# An antibody Fv against a DUF3883 domain-containing protein from the Telluria group

Target sequence: MMDSPEKFATSLISLALVRKGYTTSKEIRYGNGLRADLFAVGKIGDVEENFVVEVRAIPDHRSTPPKPDALRARYKAAFGVTVYLAFFVDKEDLLIVDDQLQKRMRFSDEQIRLEPISLQAAPRLDLTTS

Starting Fv, heavy chain (HC) and light chain (LC): VH: DVQLQESGPSLVKPSQTLSLTCSVTGDSITRNLSSWIRKFPGNRLEYMGYVLDKEYMSYNPSLKSRISITRDTSKNQYYLDLNSVTTEDTATYYCANIPRNYWGQGTLVTVSA VL: DIVLTQSPATLSVTPGNSVSLSCRASQSISIGLHWYQQKSHESPRLLIKFKTVRESGIPSRFSGSGSGTDFTLSINSVETEDFGMYFCQQSYNEPYTFGGGTKLEIK

The site on this DUF3883 domain-containing protein combined strand residues (Ile28 to Tyr30, Leu34, Phe39, Val41), a loop at Gly31 to Gly33, and a helical surface from Arg74 to Phe79. Numbering is sequential along each chain, and residues without an HC or LC label belong to the target. All structures and outcomes here are computational predictions, plausible estimates rather than measured results. Each mutant was compared with the parent sequence, the best design up to that point.

## The light chain along Ile28 to Asn32

LC Tyr92Asn replaced a ring that lay against Arg29. The mutant scored far below the parent sequence. It had no reliable binding pose, so contacts could not explain the drop.

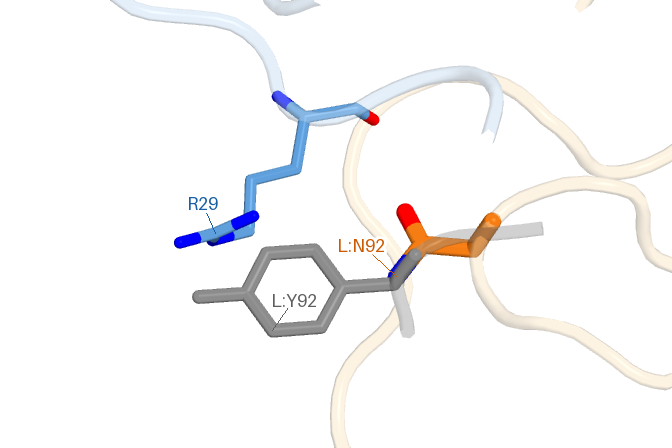
LC Tyr92Asn beside Arg29, with the old side chain gray, the new one orange and target residues blue. The close-ups each come from a single predicted structure, whose polar contacts are dashed; the text counts only contacts that most of the models share.

LC Ile31Leu altered a side chain resting on Ile28 and Phe39. Predicted affinity decreased sharply. The model could not place the Fv with confidence; since isoleucine and leucine are isomers, this hydrophobic patch may be sensitive to where the side chain branches.

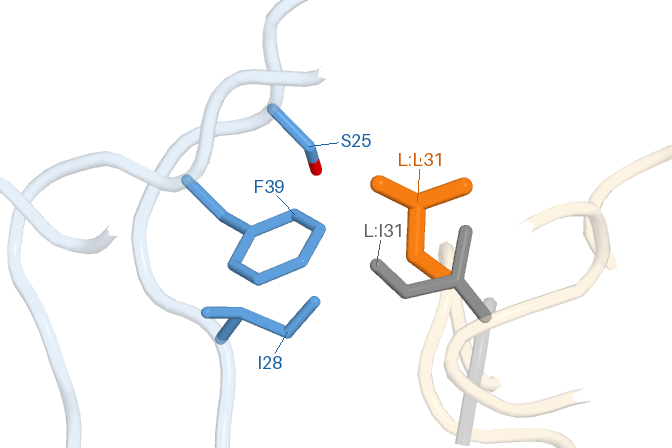
LC Ile31Leu with Ser25, Ile28 and Phe39.

HC Glu55Leu + LC Lys49Asp + LC Tyr96His changed, respectively, a salt-bridge partner of Arg74, a framework residue grazing Asn50 and Val81, and a ring against Tyr30. The set was predicted to be highly damaging. No dependable pose emerged, and the lost ion pair was only one possible cause.

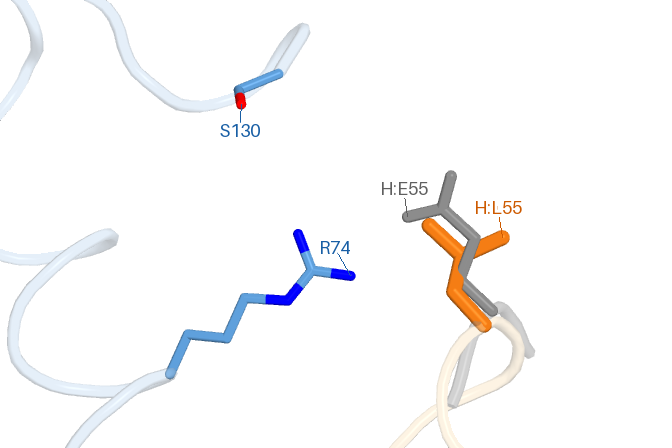
HC Glu55Leu, overlaid on the parent pose, with Arg74 and Ser130.

LC Tyr92Asn + LC Glu94Asp + LC Tyr96Phe changed the CDR-L3 residues touching Arg29, Gly31 and Asn32, and Tyr30, respectively. This mutant scored far above the parent sequence and replaced it. The backbone of LC Asn92 hydrogen-bonded to Arg29, LC Asp94 bonded with Asn32 through both backbone and side chain, and LC Phe96 covered Tyr30 and Gly31. LC Ser91 also gained a main-chain hydrogen bond with Gly31, and LC Phe50 reached Phe79, which HC Pro99 left. The shorter side chains may have let the loop settle closer to the target backbone. No single mutation could be credited, but the effect of LC Tyr92Asn evidently depended on its neighbors.

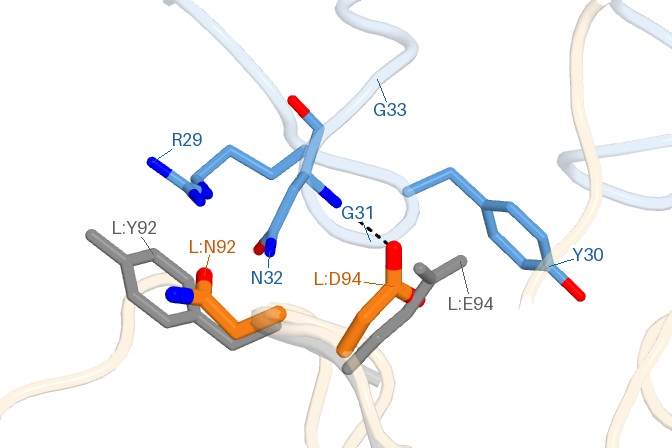
LC Glu94Asp and LC Tyr92Asn along Arg29 to Gly33.

## The heavy chain, the helix and the pocket around Tyr30

HC Tyr50Leu + HC Leu52Val + HC Asp53Trp altered a light contact with Tyr30 and Gly31, packing against Ala77, and a salt bridge to Arg74. The combination was predicted to be strongly deleterious. Its pose was uncertain, though a bulky, neutral indole would seem a poor substitute for a carboxylate beside arginine.

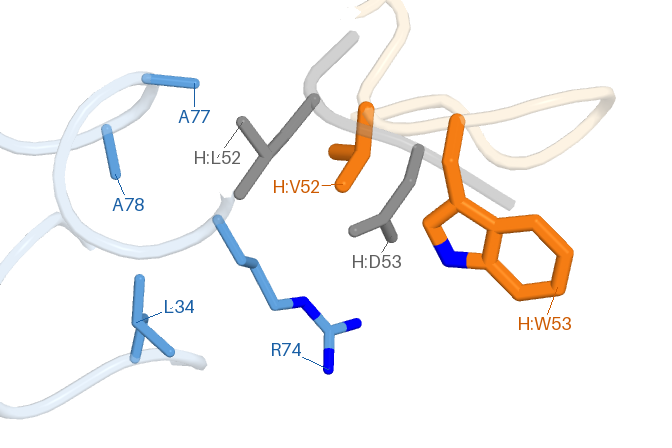
HC Asp53Trp and HC Leu52Val, overlaid on the parent pose, near Leu34, Arg74, Ala77 and Ala78.

HC Leu33Ala + LC Asn92Gly + LC Phe96Arg replaced side chains lying on Tyr30, on Arg29, and on Tyr30 and Gly31. Predicted affinity decreased steeply. HC Ala33 only brushed Ala77, LC Gly92 made a main-chain bond with Gly31, and LC Arg96 bonded to the Ala78 backbone. HC Pro99 also left Tyr30 and Ala78. The new polar contacts probably could not repay the loss of nonpolar packing around Tyr30.

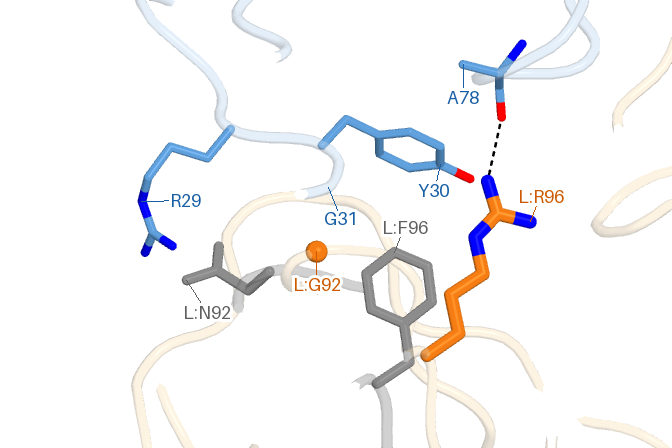
LC Asn92Gly and LC Phe96Arg with Arg29, Tyr30, Gly31 and Ala78.

In HC Glu55Asn + HC Tyr56Leu + LC Phe50Ser, the glutamate had paired with Arg74, the tyrosine had bonded to the Gly33 backbone while covering Leu34 and Arg74, and the phenylalanine had met Phe39 and Phe79. The mutant scored far below its parent. No convincing complex formed, perhaps because a charge and aromatic packing were removed together.

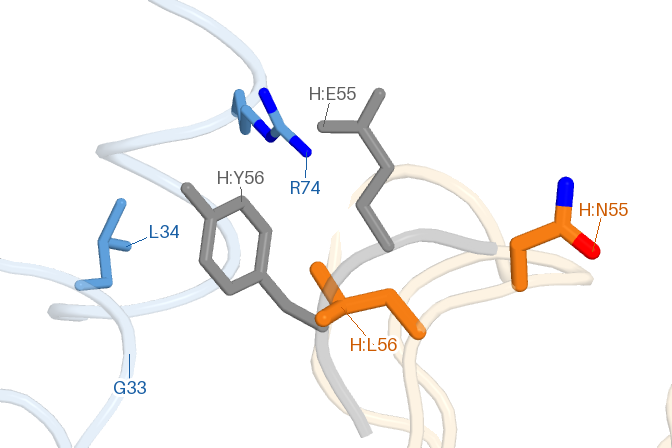
HC Tyr56Leu and HC Glu55Asn, overlaid on the parent pose, with Gly33, Leu34 and Arg74.

HC Tyr56Phe removed just the hydroxyl from that same tyrosine, which bonded to Gly33. It was predicted to be neutral and was not carried forward. The ring stayed on Leu34 and Arg74 and reached Tyr30 and Ala78, while LC Lys49 gained a bond to the Gly80 backbone. The hydroxyl thus appeared dispensable, or its loss was offset.

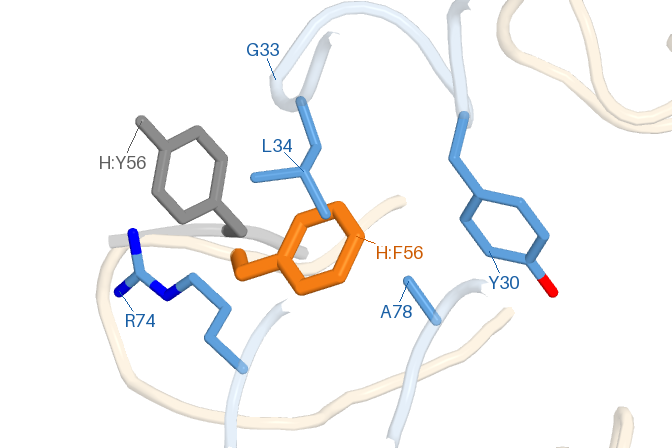
HC Tyr56Phe among Tyr30, Gly33, Leu34, Arg74 and Ala78.

## CDR-L2 and the rim of the site

LC Lys49Gln neutralized a framework residue in glancing contact with Asn50, Gly80 and Val81. Predicted affinity decreased greatly. The glutamine only skimmed Val81, and HC Pro99 lost Ala78. These small shifts did not explain so large an effect, although the positive charge may have mattered.

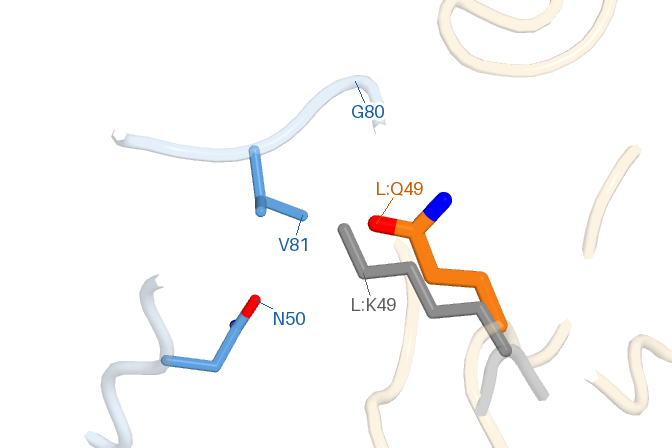
LC Lys49Gln near Asn50, Gly80 and Val81.

HC Arg31Gly + HC Arg100Tyr + LC Asp94Asn replaced arginines at the fringes of Ala77 and Gly80, along with the aspartate bonded to Asn32. Together they were predicted to be very damaging, and the pose became unreliable. An amide is a weaker hydrogen-bond acceptor than a carboxylate, but either arginine change could also have been responsible.

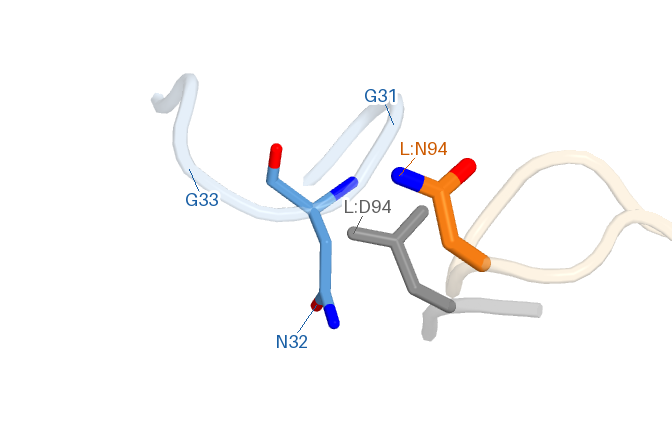
LC Asp94Asn beside Gly31, Asn32 and Gly33.

HC Leu52Trp + LC Arg54Met + LC Ser91Leu changed a leucine on Ala77, an arginine just reaching Glu48, and a serine against Tyr30 with a main-chain bond to Gly31. This mutant scored below the parent sequence by a large margin. It had no trustworthy pose; the bigger side chains at HC 52 and LC 91 may have crowded the interface.

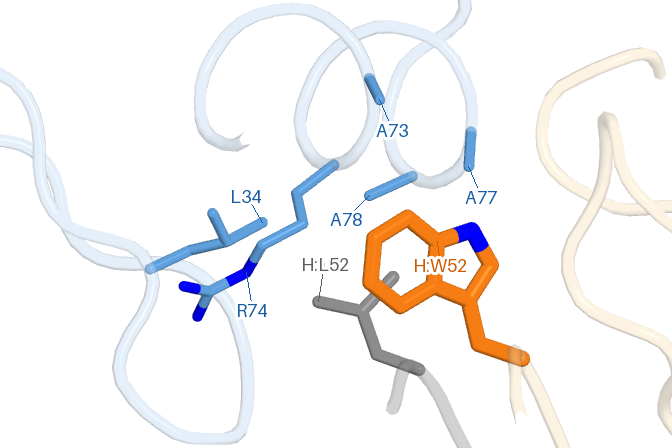
HC Leu52Trp with Leu34, Ala73, Arg74, Ala77 and Ala78.

HC Arg31Asn + LC Phe50Gln + LC Val53Thr affected a faint contact with Ala77, the ring on Phe39 and Phe79, and a valine on Phe39, Val41 and Asn50. The mutations were predicted to be severely deleterious. The model settled on no binding mode, plausibly because polar groups now faced a largely hydrophobic patch.

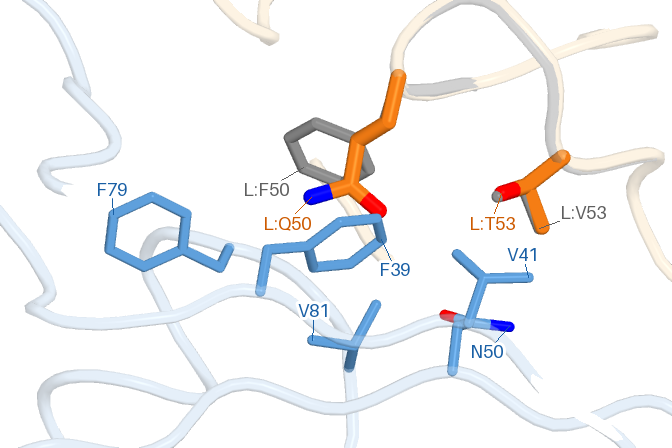
LC Phe50Gln and LC Val53Thr, overlaid on the parent pose, with Phe39, Val41, Asn50, Phe79 and Val81.

## The strand edge at Lys26 and the neighboring loops

LC Ser30Phe enlarged a residue that scarcely reached Ile28. Predicted affinity decreased drastically. The ring merely grazed Glu27, and HC Tyr56 lost Leu34, suggesting that the added bulk disturbed the fit without finding a surface to cover.

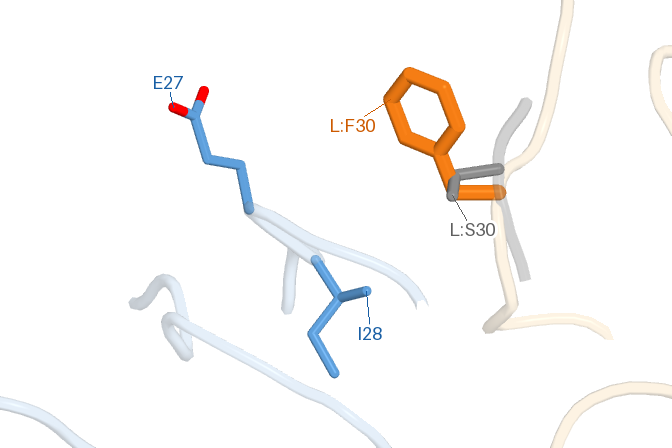
LC Ser30Phe near Glu27 and Ile28.

LC Ser30Asn put an amide in place of the same serine beside Ile28. It was predicted to be beneficial, and the mutant became the parent sequence. The asparagine hydrogen-bonded to the Lys26 backbone, which serine had presumably been too short to reach.

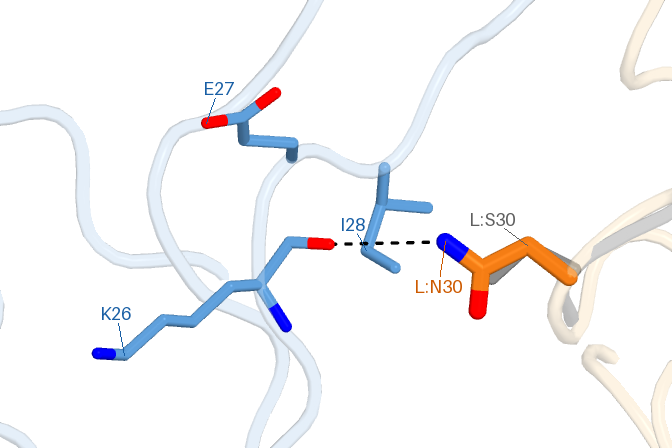
LC Ser30Asn with Lys26, Glu27 and Ile28.

LC Asn30Trp exchanged that Lys26-bonded amide for an indole. The mutant scored below its parent. Tryptophan made no lasting target contact, consistent with a position that rewards a polar bond rather than aromatic bulk.

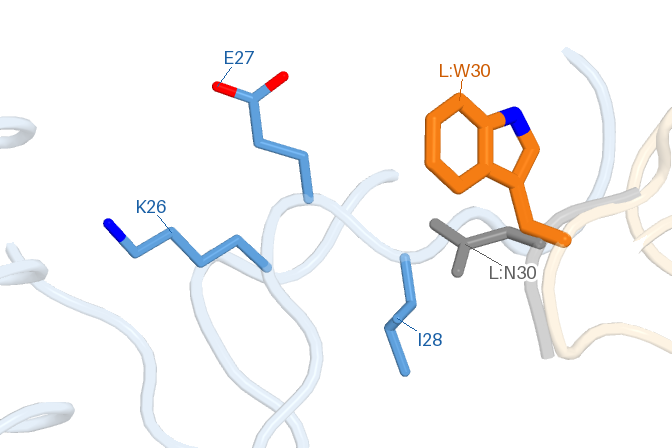
LC Asn30Trp with Lys26, Glu27 and Ile28.

LC Ser91Ala trimmed the serine lying against Tyr30 and bonded to Gly31. The mutation was predicted to be tolerated, with about the same score, and was not kept. Alanine preserved both interactions, as expected for a hydrogen bond made by the main chain.

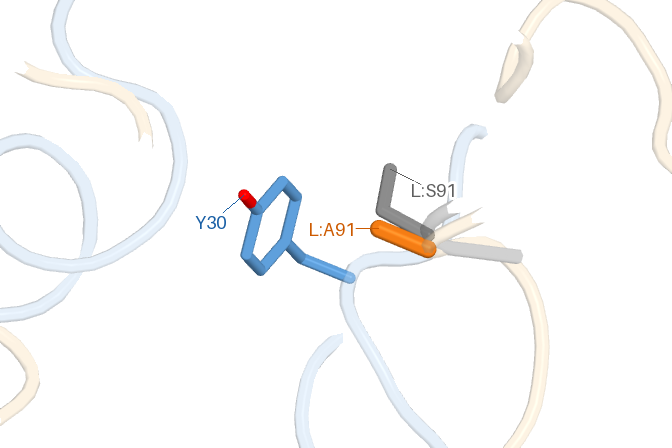
LC Ser91Ala beside Tyr30.

HC Leu52Ile + LC Phe50Tyr + LC Asp94Pro altered the contacts with Ala77, with Phe39 and Phe79, and with Gly31 and Asn32. Predicted affinity decreased by a wide margin. The pose shifted: HC Ile52 moved to Ala78, LC Tyr50 kept its packing and bonded to the Phe79 backbone, and LC Pro94 touched Gly31 and Asn32 without hydrogen bonding. Proline lacks both a backbone NH and a carboxylate, making it a likely contributor, though it was never isolated.

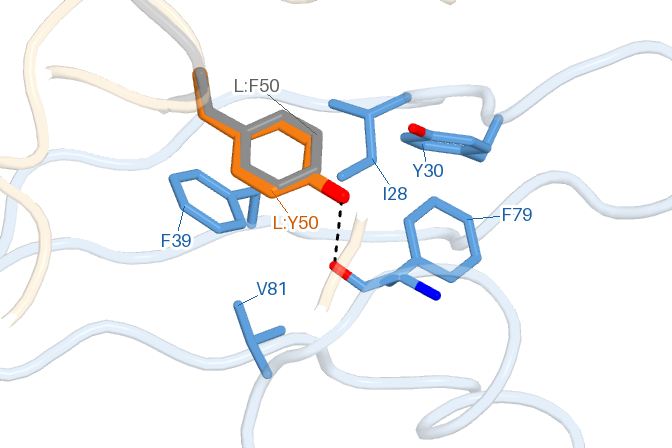
LC Phe50Tyr with Ile28, Tyr30, Phe39, Phe79 and Val81.

## The interface as a whole

The best design carried LC Ser30Asn + LC Tyr92Asn + LC Glu94Asp + LC Tyr96Phe. It scored far above the starting Fv, with a confidently predicted interface.

Its sequence: VH: DVQLQESGPSLVKPSQTLSLTCSVTGDSITRNLSSWIRKFPGNRLEYMGYVLDKEYMSYNPSLKSRISITRDTSKNQYYLDLNSVTTEDTATYYCANIPRNYWGQGTLVTVSA VL: DIVLTQSPATLSVTPGNSVSLSCRASQSINIGLHWYQQKSHESPRLLIKFKTVRESGIPSRFSGSGSGTDFTLSINSVETEDFGMYFCQQSNNDPFTFGGGTKLEIK

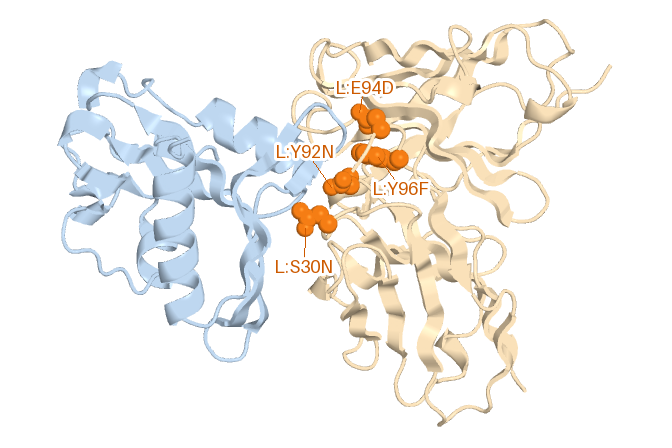
The final complex, with the target pale blue, the binder pale orange and side chains differing from the start as orange spheres.

The predictions favored hydrogen bonding along the target's Lys26 to Asn32 stretch: asparagine at LC 30, a small residue at LC 91, and LC Asn92, LC Asp94 and LC Phe96 as a set. They favored nonpolar packing around Tyr30 from HC Leu33, HC Pro99 and LC Phe96, and around Phe39 from LC Ile31, LC Phe50 and LC Val53. On the helix side, the best design kept HC Leu52 on Ala77 and the acidic HC Asp53 paired with Arg74, while either tyrosine or phenylalanine suited HC 56.

Single mutations argued against aromatics at LC 30, leucine at LC 31, glutamine at LC 49, and LC Tyr92Asn on its own. With less certainty, because they were tested only in combinations, the predictions also disfavored removing the acids near Arg74, placing polar residues against Phe39, enlarging HC 52 or LC 91, and replacing LC Asp94 with asparagine or proline.